Designing a minibinder against a Brevundimonas DUF4019 domain-containing protein

The surface covered by the binder on this DUF4019 domain-containing protein consisted of a helical face, an exposed strand edge and a largely hydrophobic groove between them. No binding was measured, and every structure and outcome described here came from computational prediction.

Target sequence: MKTFLAPLALCMALHAGSAAAQQDSTPPMSPQAVAEMTPLADAFFRSLQSGDSSKAFRELFAGTLMEGKQDELQTLITQTNVYLDAYGTLTSWSMIRSDCLSPTYCRAIFQVENKNGPMFYTLTVHRRAGVWMTSSIFLTDRGQAFFDLPN

Starting binder, 74 residues: SLYERQKEVSEEIVESIERKIESGELDDYDVFLDIYEEDGNLELVLRIESFDGDRVEFINRVDRNGSVSMDLEI

Computed backbone of the complex, before any changes:
Amino acid sequence: MKTFLAPLALCMALHAGSAAAQQDSTPPMSPQAVAEMTPLADAFFRSLQSGDSSKAFRELFAGTLMEGKQDELQTLITQTNVYLDAYGTLTSWSMIRSDCLSPTYCRAIFQVENKNGPMFYTLTVHRRAGVWMTSSIFLTDRGQAFFDLPN
Amino acid sequence: SLYERQKEVSEEIVESIERKIESGELDDYDVFLDIYEEDGNLELVLRIESFDGDRVEFINRVDRNGSVSMDLEI
């Protein structure tokens, strides 16, 4: 008669499983997707850290239609240099969030530490023919935009 | 200030692109280029579209408090 406590533990297990199934946010990048795109991001931020933003952006968009878009690319480089001059040398970076519309289309948000404060870079990436390529970049100093994102 | 520096650089970019339009360098493209300044906010928009419909859009925004956002989308 004292062995009837087992049903309570079973009910709690089922309840925990149901709670996990109710998440409604877009899923993060898989660990494999993170590992596959990390060399692209690291190369980009290392080039920015070295002061070569032209190399940083040209390599970030290599293999994309941006290879034919020199005026747009130069505008991005020139405007980014103004911000790098104000915020100073990059000291570190880390991915603080990612989410995916599909397994092959994701955004990754990086907090980038600079001498004079953080900046936030969002890289939107898509996987095509086994290779992750950049589809957009967004840069802001306002991390507050990201606190309103669903968990 | 960052606002004033970005305004100077944005005006230089506009002048450079306008020279390319005048020289015919961009004749094969549909070009939208604009700079908006209102109520302490500056925005530069550059969009160059091929006739095949390949489009890249660049937007940079800065305010007098030094708040920034910059976006390039393929």
């Amino acid at each position: 008669m004292k062995t009837f406590l087992a049903p309570l533990a079973l009910c709690m297990a089922l309840h925990a499983g149901s709670a996990a199934a109710q998440q409604d946010s877009t899923p993060p990048m898989s660990p494999q997707a993170v590992a596959e795109m990390t060399p692209l991001a690291d190369a980009f931020f290392r080039s920015l850290q070295s002061g070569d933003s032209s190399k940083a952006f040209r390599e970030l968009f290599a293999g994309t239609l941006m290879e034919g878009k020199q005026d747009e690319l130069q505008t991005l480089i020139t405007q980014t240099n103004v911000y790098l001059d104000a915020y100073g040398t990059l000291t570190s970076w880390s991915m603080i969030r990612s989410d995916c519309l599909s397994p092959t289309y994701c955004r990754a948000i990086f907090q980038v530490e600079n001498k004079n404060g953080p900046m936030f870079y969002t890289l939107t990436v898509h996987r095509r023919a086994g290779v992750w390529m950049t589809s957009s970049i967004f840069l802001t100093d306002r991390g507050q935009a990201f606190f309103d994102l669903p968990n | 200030s960052l606002y004033e520096r970005q305004k100077e650089v944005s005006e230089e970019i506009v002048e450079s692109i306008e020279r390319k339009i005048e020289s015919g360098e961009l004749d094969d493209y549909d070009v939208f280029l604009d700079i908006y300044e209102e109520d302490g906010n500056l925005e530069l928009v550059l969009r160059i579209e091929s006739f095949d419909g390949d489009r890249v859009e660049f937007i940079n925004r800065v305010d007098r408090n030094g708040s920034v956002s910059m976006d390039l989308e393929i």

The binder's first helix lay along the target helix that carried D71, Q79 and Y83. Its second and third strands reached over the groove, while its fourth paired with the backbone of target I137 and L139. Below, target residues are always marked as such, and all others belong to the binder. Each candidate was compared with the parent sequence, meaning the best design up to that point.

1. S10V in the first helix, with R61D in the third strand, was predicted to be severely damaging. S10 had donated or accepted a hydrogen bond at target Q79, and R61 had only grazed target Y83. Valine's side chain cannot form that bond, but the candidate could not be placed reliably on the target, so the cause remained uncertain.

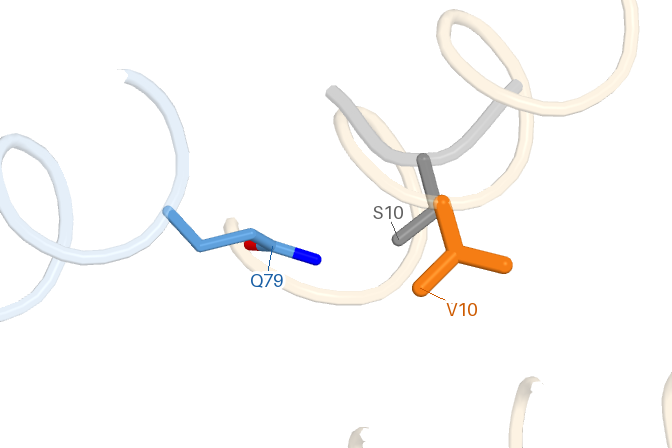
S10V beside target Q79, with the old side chain gray, the new one orange and the target's residues blue. The close-ups each come from a single predicted structure, whose polar contacts are dashed; the text goes by what most predictions agree on, which may be fewer bonds.

2. With F58L and N60I in the third strand, the candidate was expected to be a weaker binder. The smaller L58 still met target T75 and L76 but no longer reached target Q79. I60 gave up the asparagine's hydrogen bonds to target Q79 and Y83. Either loss could have been responsible.

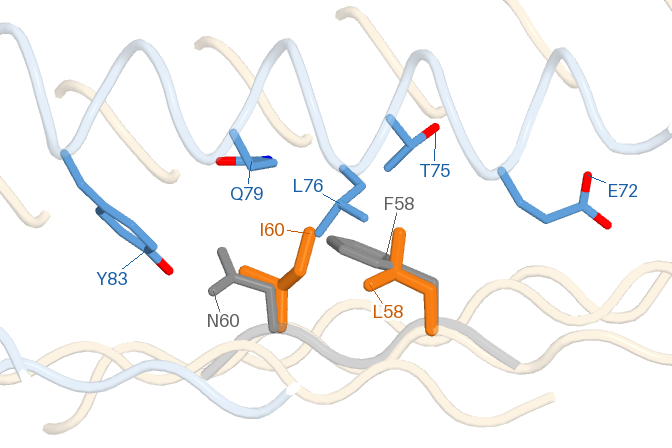
F58L and N60I near target T75, L76, Q79 and Y83, with the old binder laid onto the new pose.

3. I17F, in the first helix, was predicted to be advantageous and entered the parent sequence. Both side chains rested against target D71, which the broader ring may have covered better. Elsewhere, D54 gained a salt bridge to target K69, but S10 lost its hydrogen bond and E25 approached the like charge of target D71, so the contacts offered no simple explanation.

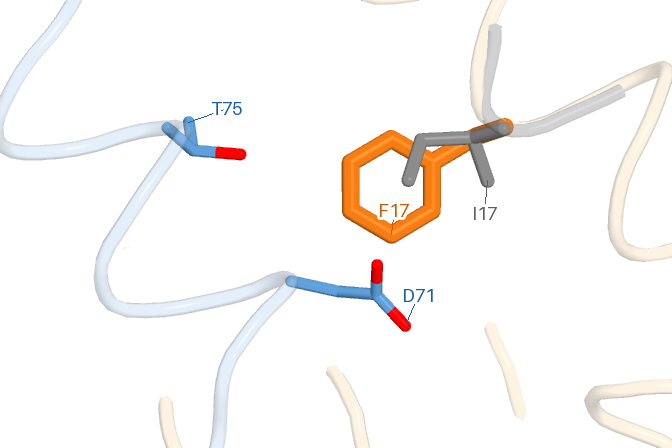
I17F beside target D71 and T75.

4. I13V in the first helix, with G66A and M70E in the fourth strand, was predicted to be tolerated but was not kept. Position 13 still touched target T75, and position 66 stayed peripheral. M70 had lain against target L76, Q79, Y83 and L139, whereas E70 found no lasting contact and the binder shifted. The contacts did not explain why this cost so little.

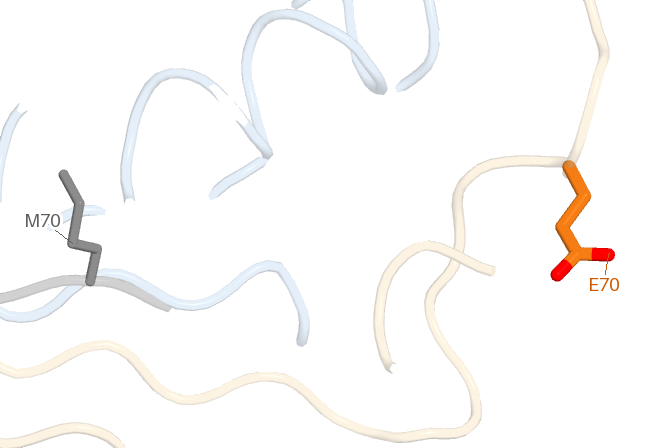
M70E, with the old binder laid onto the new pose and no target residue near enough to draw.

5. V56I and V68I, in the third and fourth strands, were predicted to be neutral together, leaving the parent sequence unchanged. I56 retained the contacts with target M66, K69 and E72, while I68 added packing against target T140. Both sites apparently had room for an extra carbon.

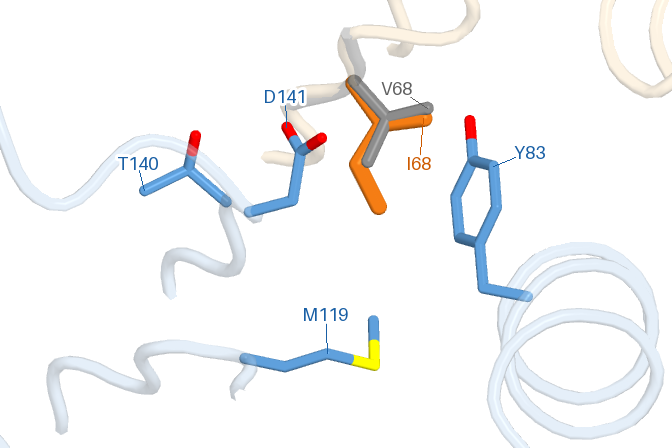
V68I among target Y83, M119, T140 and D141.

6. L72E, in the fourth strand, was expected to give a much weaker binder. Leucine had nestled among target F61, M66 and L76. Glutamate preserved the backbone hydrogen bond to target I137 but lost touch with target M66 and L76. This hydrophobic pocket probably offered a carboxylate nothing to replace its surrounding water.

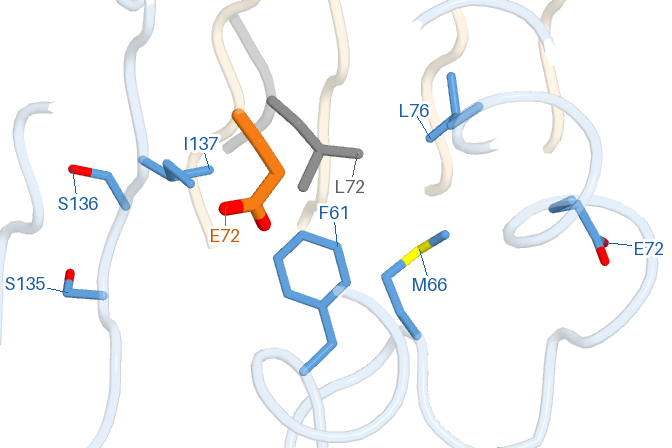
L72E near target F61, M66, L76 and I137.

7. L72F was predicted to be tolerated, and the parent sequence kept its leucine. Phenylalanine maintained the pocket contacts and also packed against target E72 and I137, while V56 lost contact with target M66. The pocket seemed to accept a larger hydrophobic group without rewarding it.

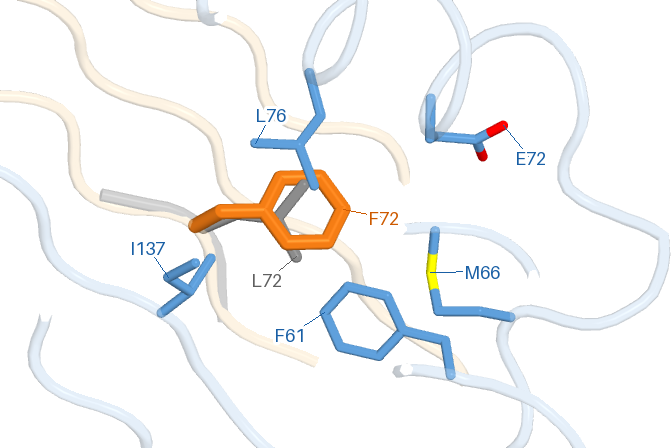
L72F among target F61, M66, E72, L76 and I137.

8. M70Q was predicted to be highly damaging. Glutamine formed a new hydrogen bond to target T80 but lacked methionine's packing against target Q79, and N60 lost its hydrogen bond to that residue. Since glutamate had been tolerated here in candidate 4, polarity alone was an inadequate explanation. Glutamine may have disturbed its neighbors by staying in the interface, whereas glutamate had disengaged.

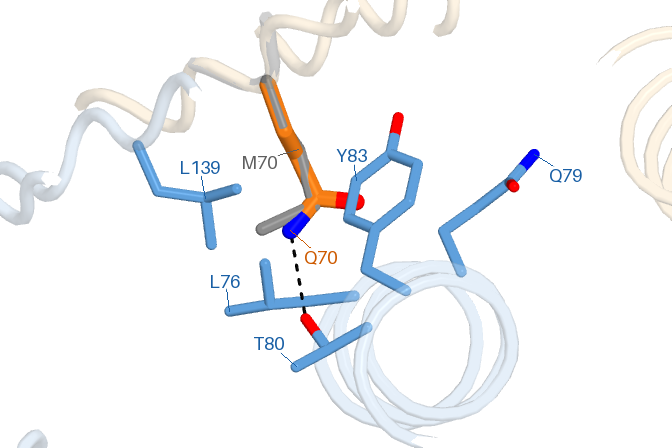
M70Q among target L76, Q79, T80, Y83 and L139.

9. The fourth-strand edits D71E and E73H left predicted binding about the same and were not retained. Position 71 still lay against target F138, and position 73 against target S136. Neither contact appeared to depend on the exact side chain.

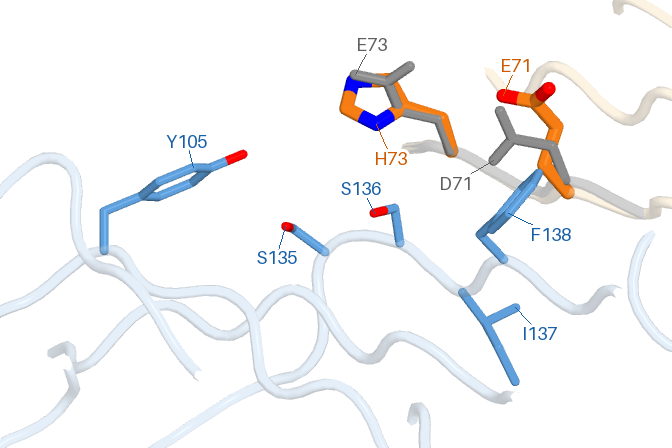
D71E and E73H beside target S136 and F138.

10. Combining F17N with the third-strand edit D54E was expected to produce a far weaker binder. The small, polar N17 lost the ring's contact with target D71, and E54 only brushed target K69 where D54 had formed a salt bridge. That bridge had also vanished in tolerated candidates, which suggested, without isolating it, that losing the ring mattered more.

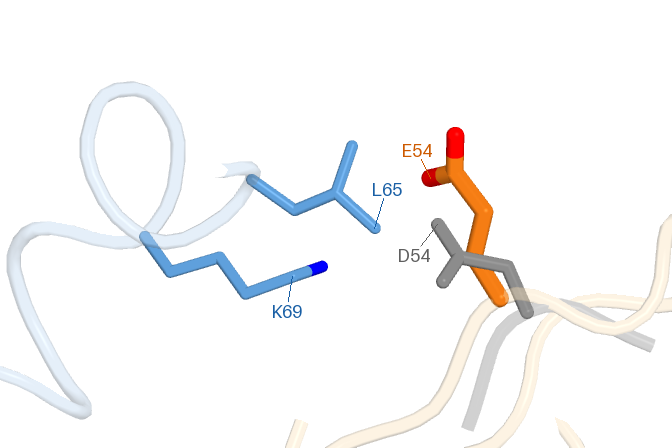
D54E near target L65 and K69, with the old binder laid onto the new pose.

11. Q6W and K20R in the first helix, together with L72F, were predicted to be strongly damaging. W6 hydrogen-bonded to target Y83 but gave up glutamine's bond to target Q79 and its packing against target V82. R20 formed salt bridges with both target D71 and E72, and F72 occupied the pocket. Because L72F alone had been tolerated, suspicion fell on the helix edits.

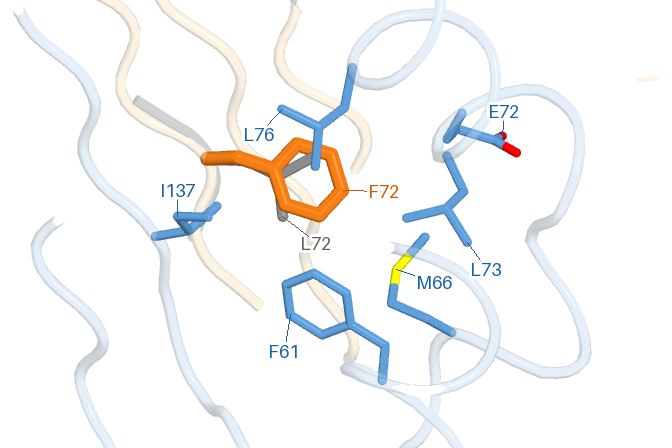
L72F among target F61, M66, L73, L76 and I137.

12. S50D in the second strand, with M70L, was expected to give a stronger binder, which became the parent sequence. Position 50 went from no stable contact to a glancing one with target K69, a complementary charge. L70 packed against target Q79, T80 and Y83 and kept the backbone pairing. Q6, S10 and L44 all gained contacts with target Q79, perhaps reflecting a better fit, though neither edit could be credited alone.

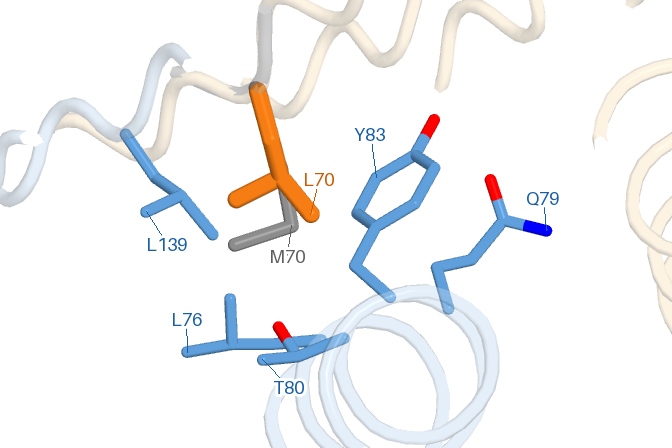
M70L near target L76, Q79, T80, Y83 and L139.

13. R5H in the first helix, with F58P, was predicted to be severely damaging, and no dependable bound arrangement emerged. R5 had merely skimmed target V82, whereas F58 had covered target T75, L76 and Q79. Proline was the likelier cause, since it removed the ring and lacks the backbone NH used in sheet hydrogen bonding.

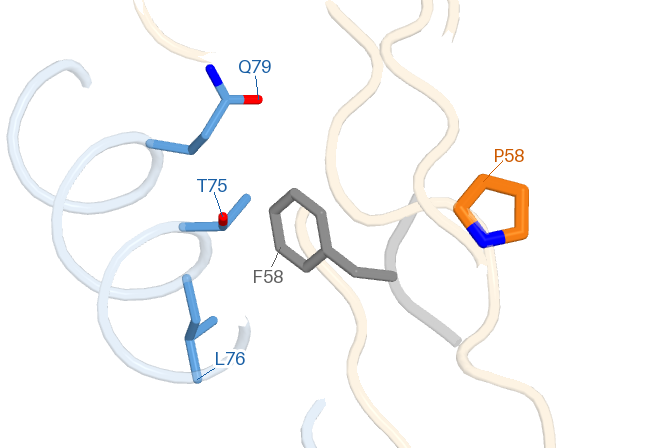
F58P near target T75, L76 and Q79, with the candidate laid onto the earlier design's pose.

14. The candidate carrying K20H, S67N and L72F was expected to be a much weaker binder. H20 traded lysine's salt bridge with target D71 for a hydrogen bond to target T75. In the fourth strand, N67 lost serine's hydrogen bonds to target D141 and R142. F72 stayed in its pocket, so the lost polar contacts, including those from Q6 to target Q79, seemed the more plausible cause.

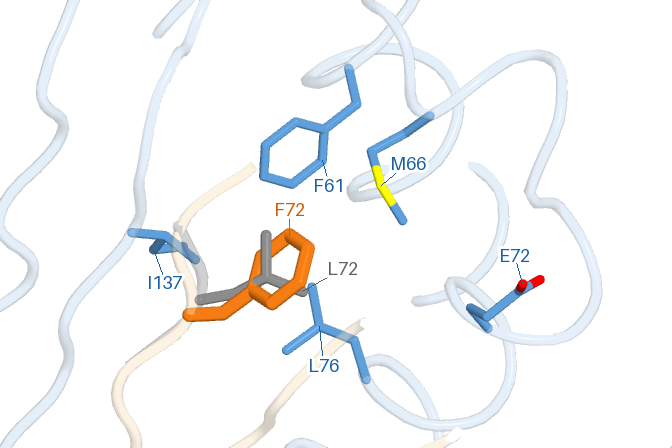
L72F beside target F61, M66, L76 and I137.

15. Q6F, L72M and the C-terminal edit I74L were predicted to be very damaging. M72 and L74 kept their backbone pairing and both touched target F61 and M66. F6 lay against target Q79 and Y83 but could not reproduce glutamine's hydrogen bonds to them. As in candidate 11, an aromatic residue at position 6 was a plausible but unproven culprit.

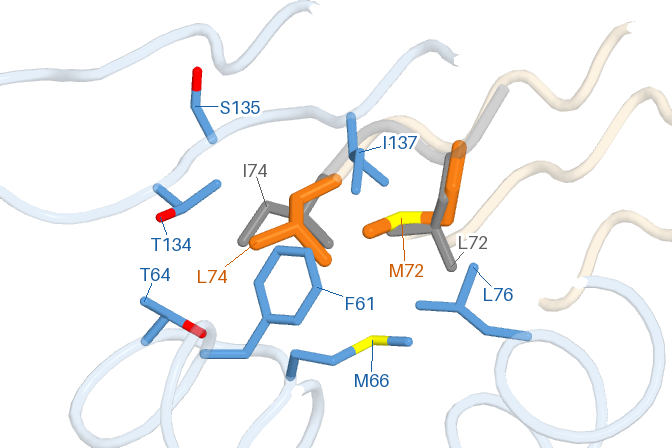
L72M and I74L near target F61, M66, L76, S135 and I137.

16. I48V in the second strand, with V68I and D71L, was predicted to be advantageous, and all three edits were carried forward. Each position kept its partners: target E72 for V48, target Y83, T140 and D141 for I68, and target F138 for L71. Leucine plausibly suited that aromatic ring better than aspartate had. V9 and L46 also gained packing, against target T78 and E72 respectively, but no single edit's contribution was isolated.

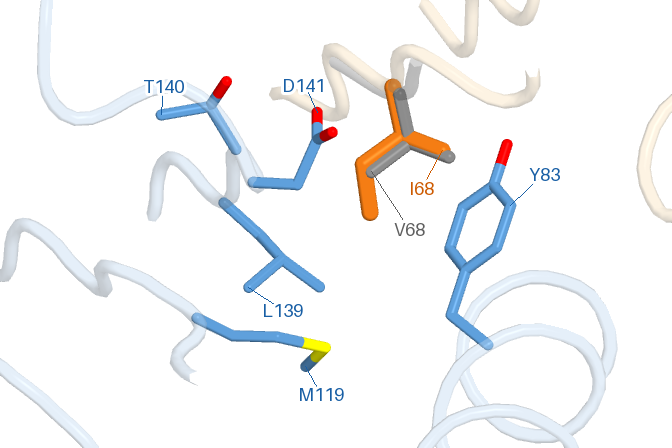
V68I beside target Y83, L139, T140 and D141.

17. V62A in the third strand, with I68A, was expected to yield a weaker binder. A62 lost a marginal contact with target Y83. A68 kept its backbone hydrogen bonds but no longer packed against target T140 and D141, and Q6 lost its bonds to target Q79. Trimming both side chains may have loosened this end of the interface.

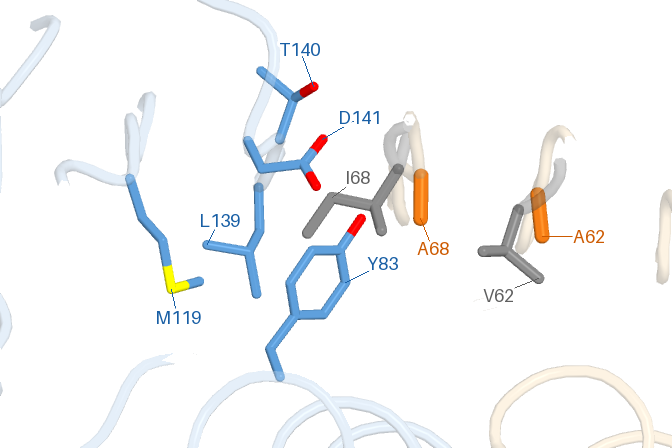
V62A and I68A near target Y83, T140 and D141.

The best design was candidate 16, which carried I17F, I48V, S50D, V68I, M70L and D71L. It was expected to be a far stronger binder than the start, and its interface was predicted with confidence.

Final binder: SLYERQKEVSEEIVESFERKIESGELDDYDVFLDIYEEDGNLELVLRVEDFDGDRVEFINRVDRNGSISLLLEI

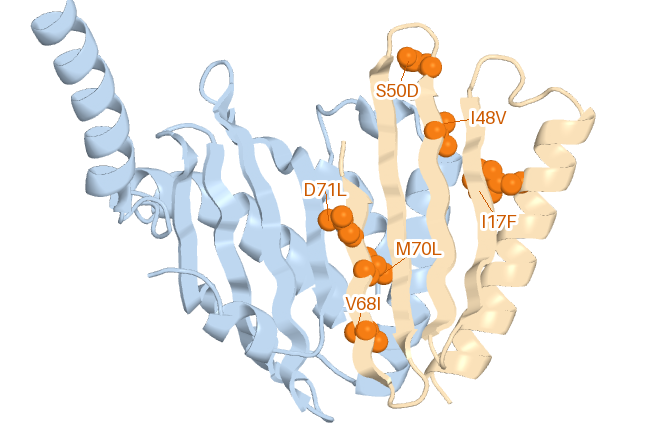
The whole final complex, with the target pale blue, the binder pale orange and the side chains that differ from the start as orange spheres.

Taken together, the predictions favored a binder that paired its backbone with target S135, I137 and L139 and filled the adjoining groove with hydrophobic side chains. These were phenylalanine at 58, leucine at 70 and leucine or phenylalanine at 72, supported by valine or isoleucine at 68 and leucine at 71. Around target Q79 and Y83, they favored the hydrogen-bonding side chains of Q6, S10 and N60. Beside target D71, they favored an aromatic ring at 17 and lysine at 20.

The clearest things to avoid, each predicted to be highly damaging alone, were glutamate at 72 and glutamine at 70. Combined edits also argued, less directly, against proline at 58, alanine at 68, asparagine at 17, and aromatic or aliphatic replacements for the hydrogen-bond partners of target Q79.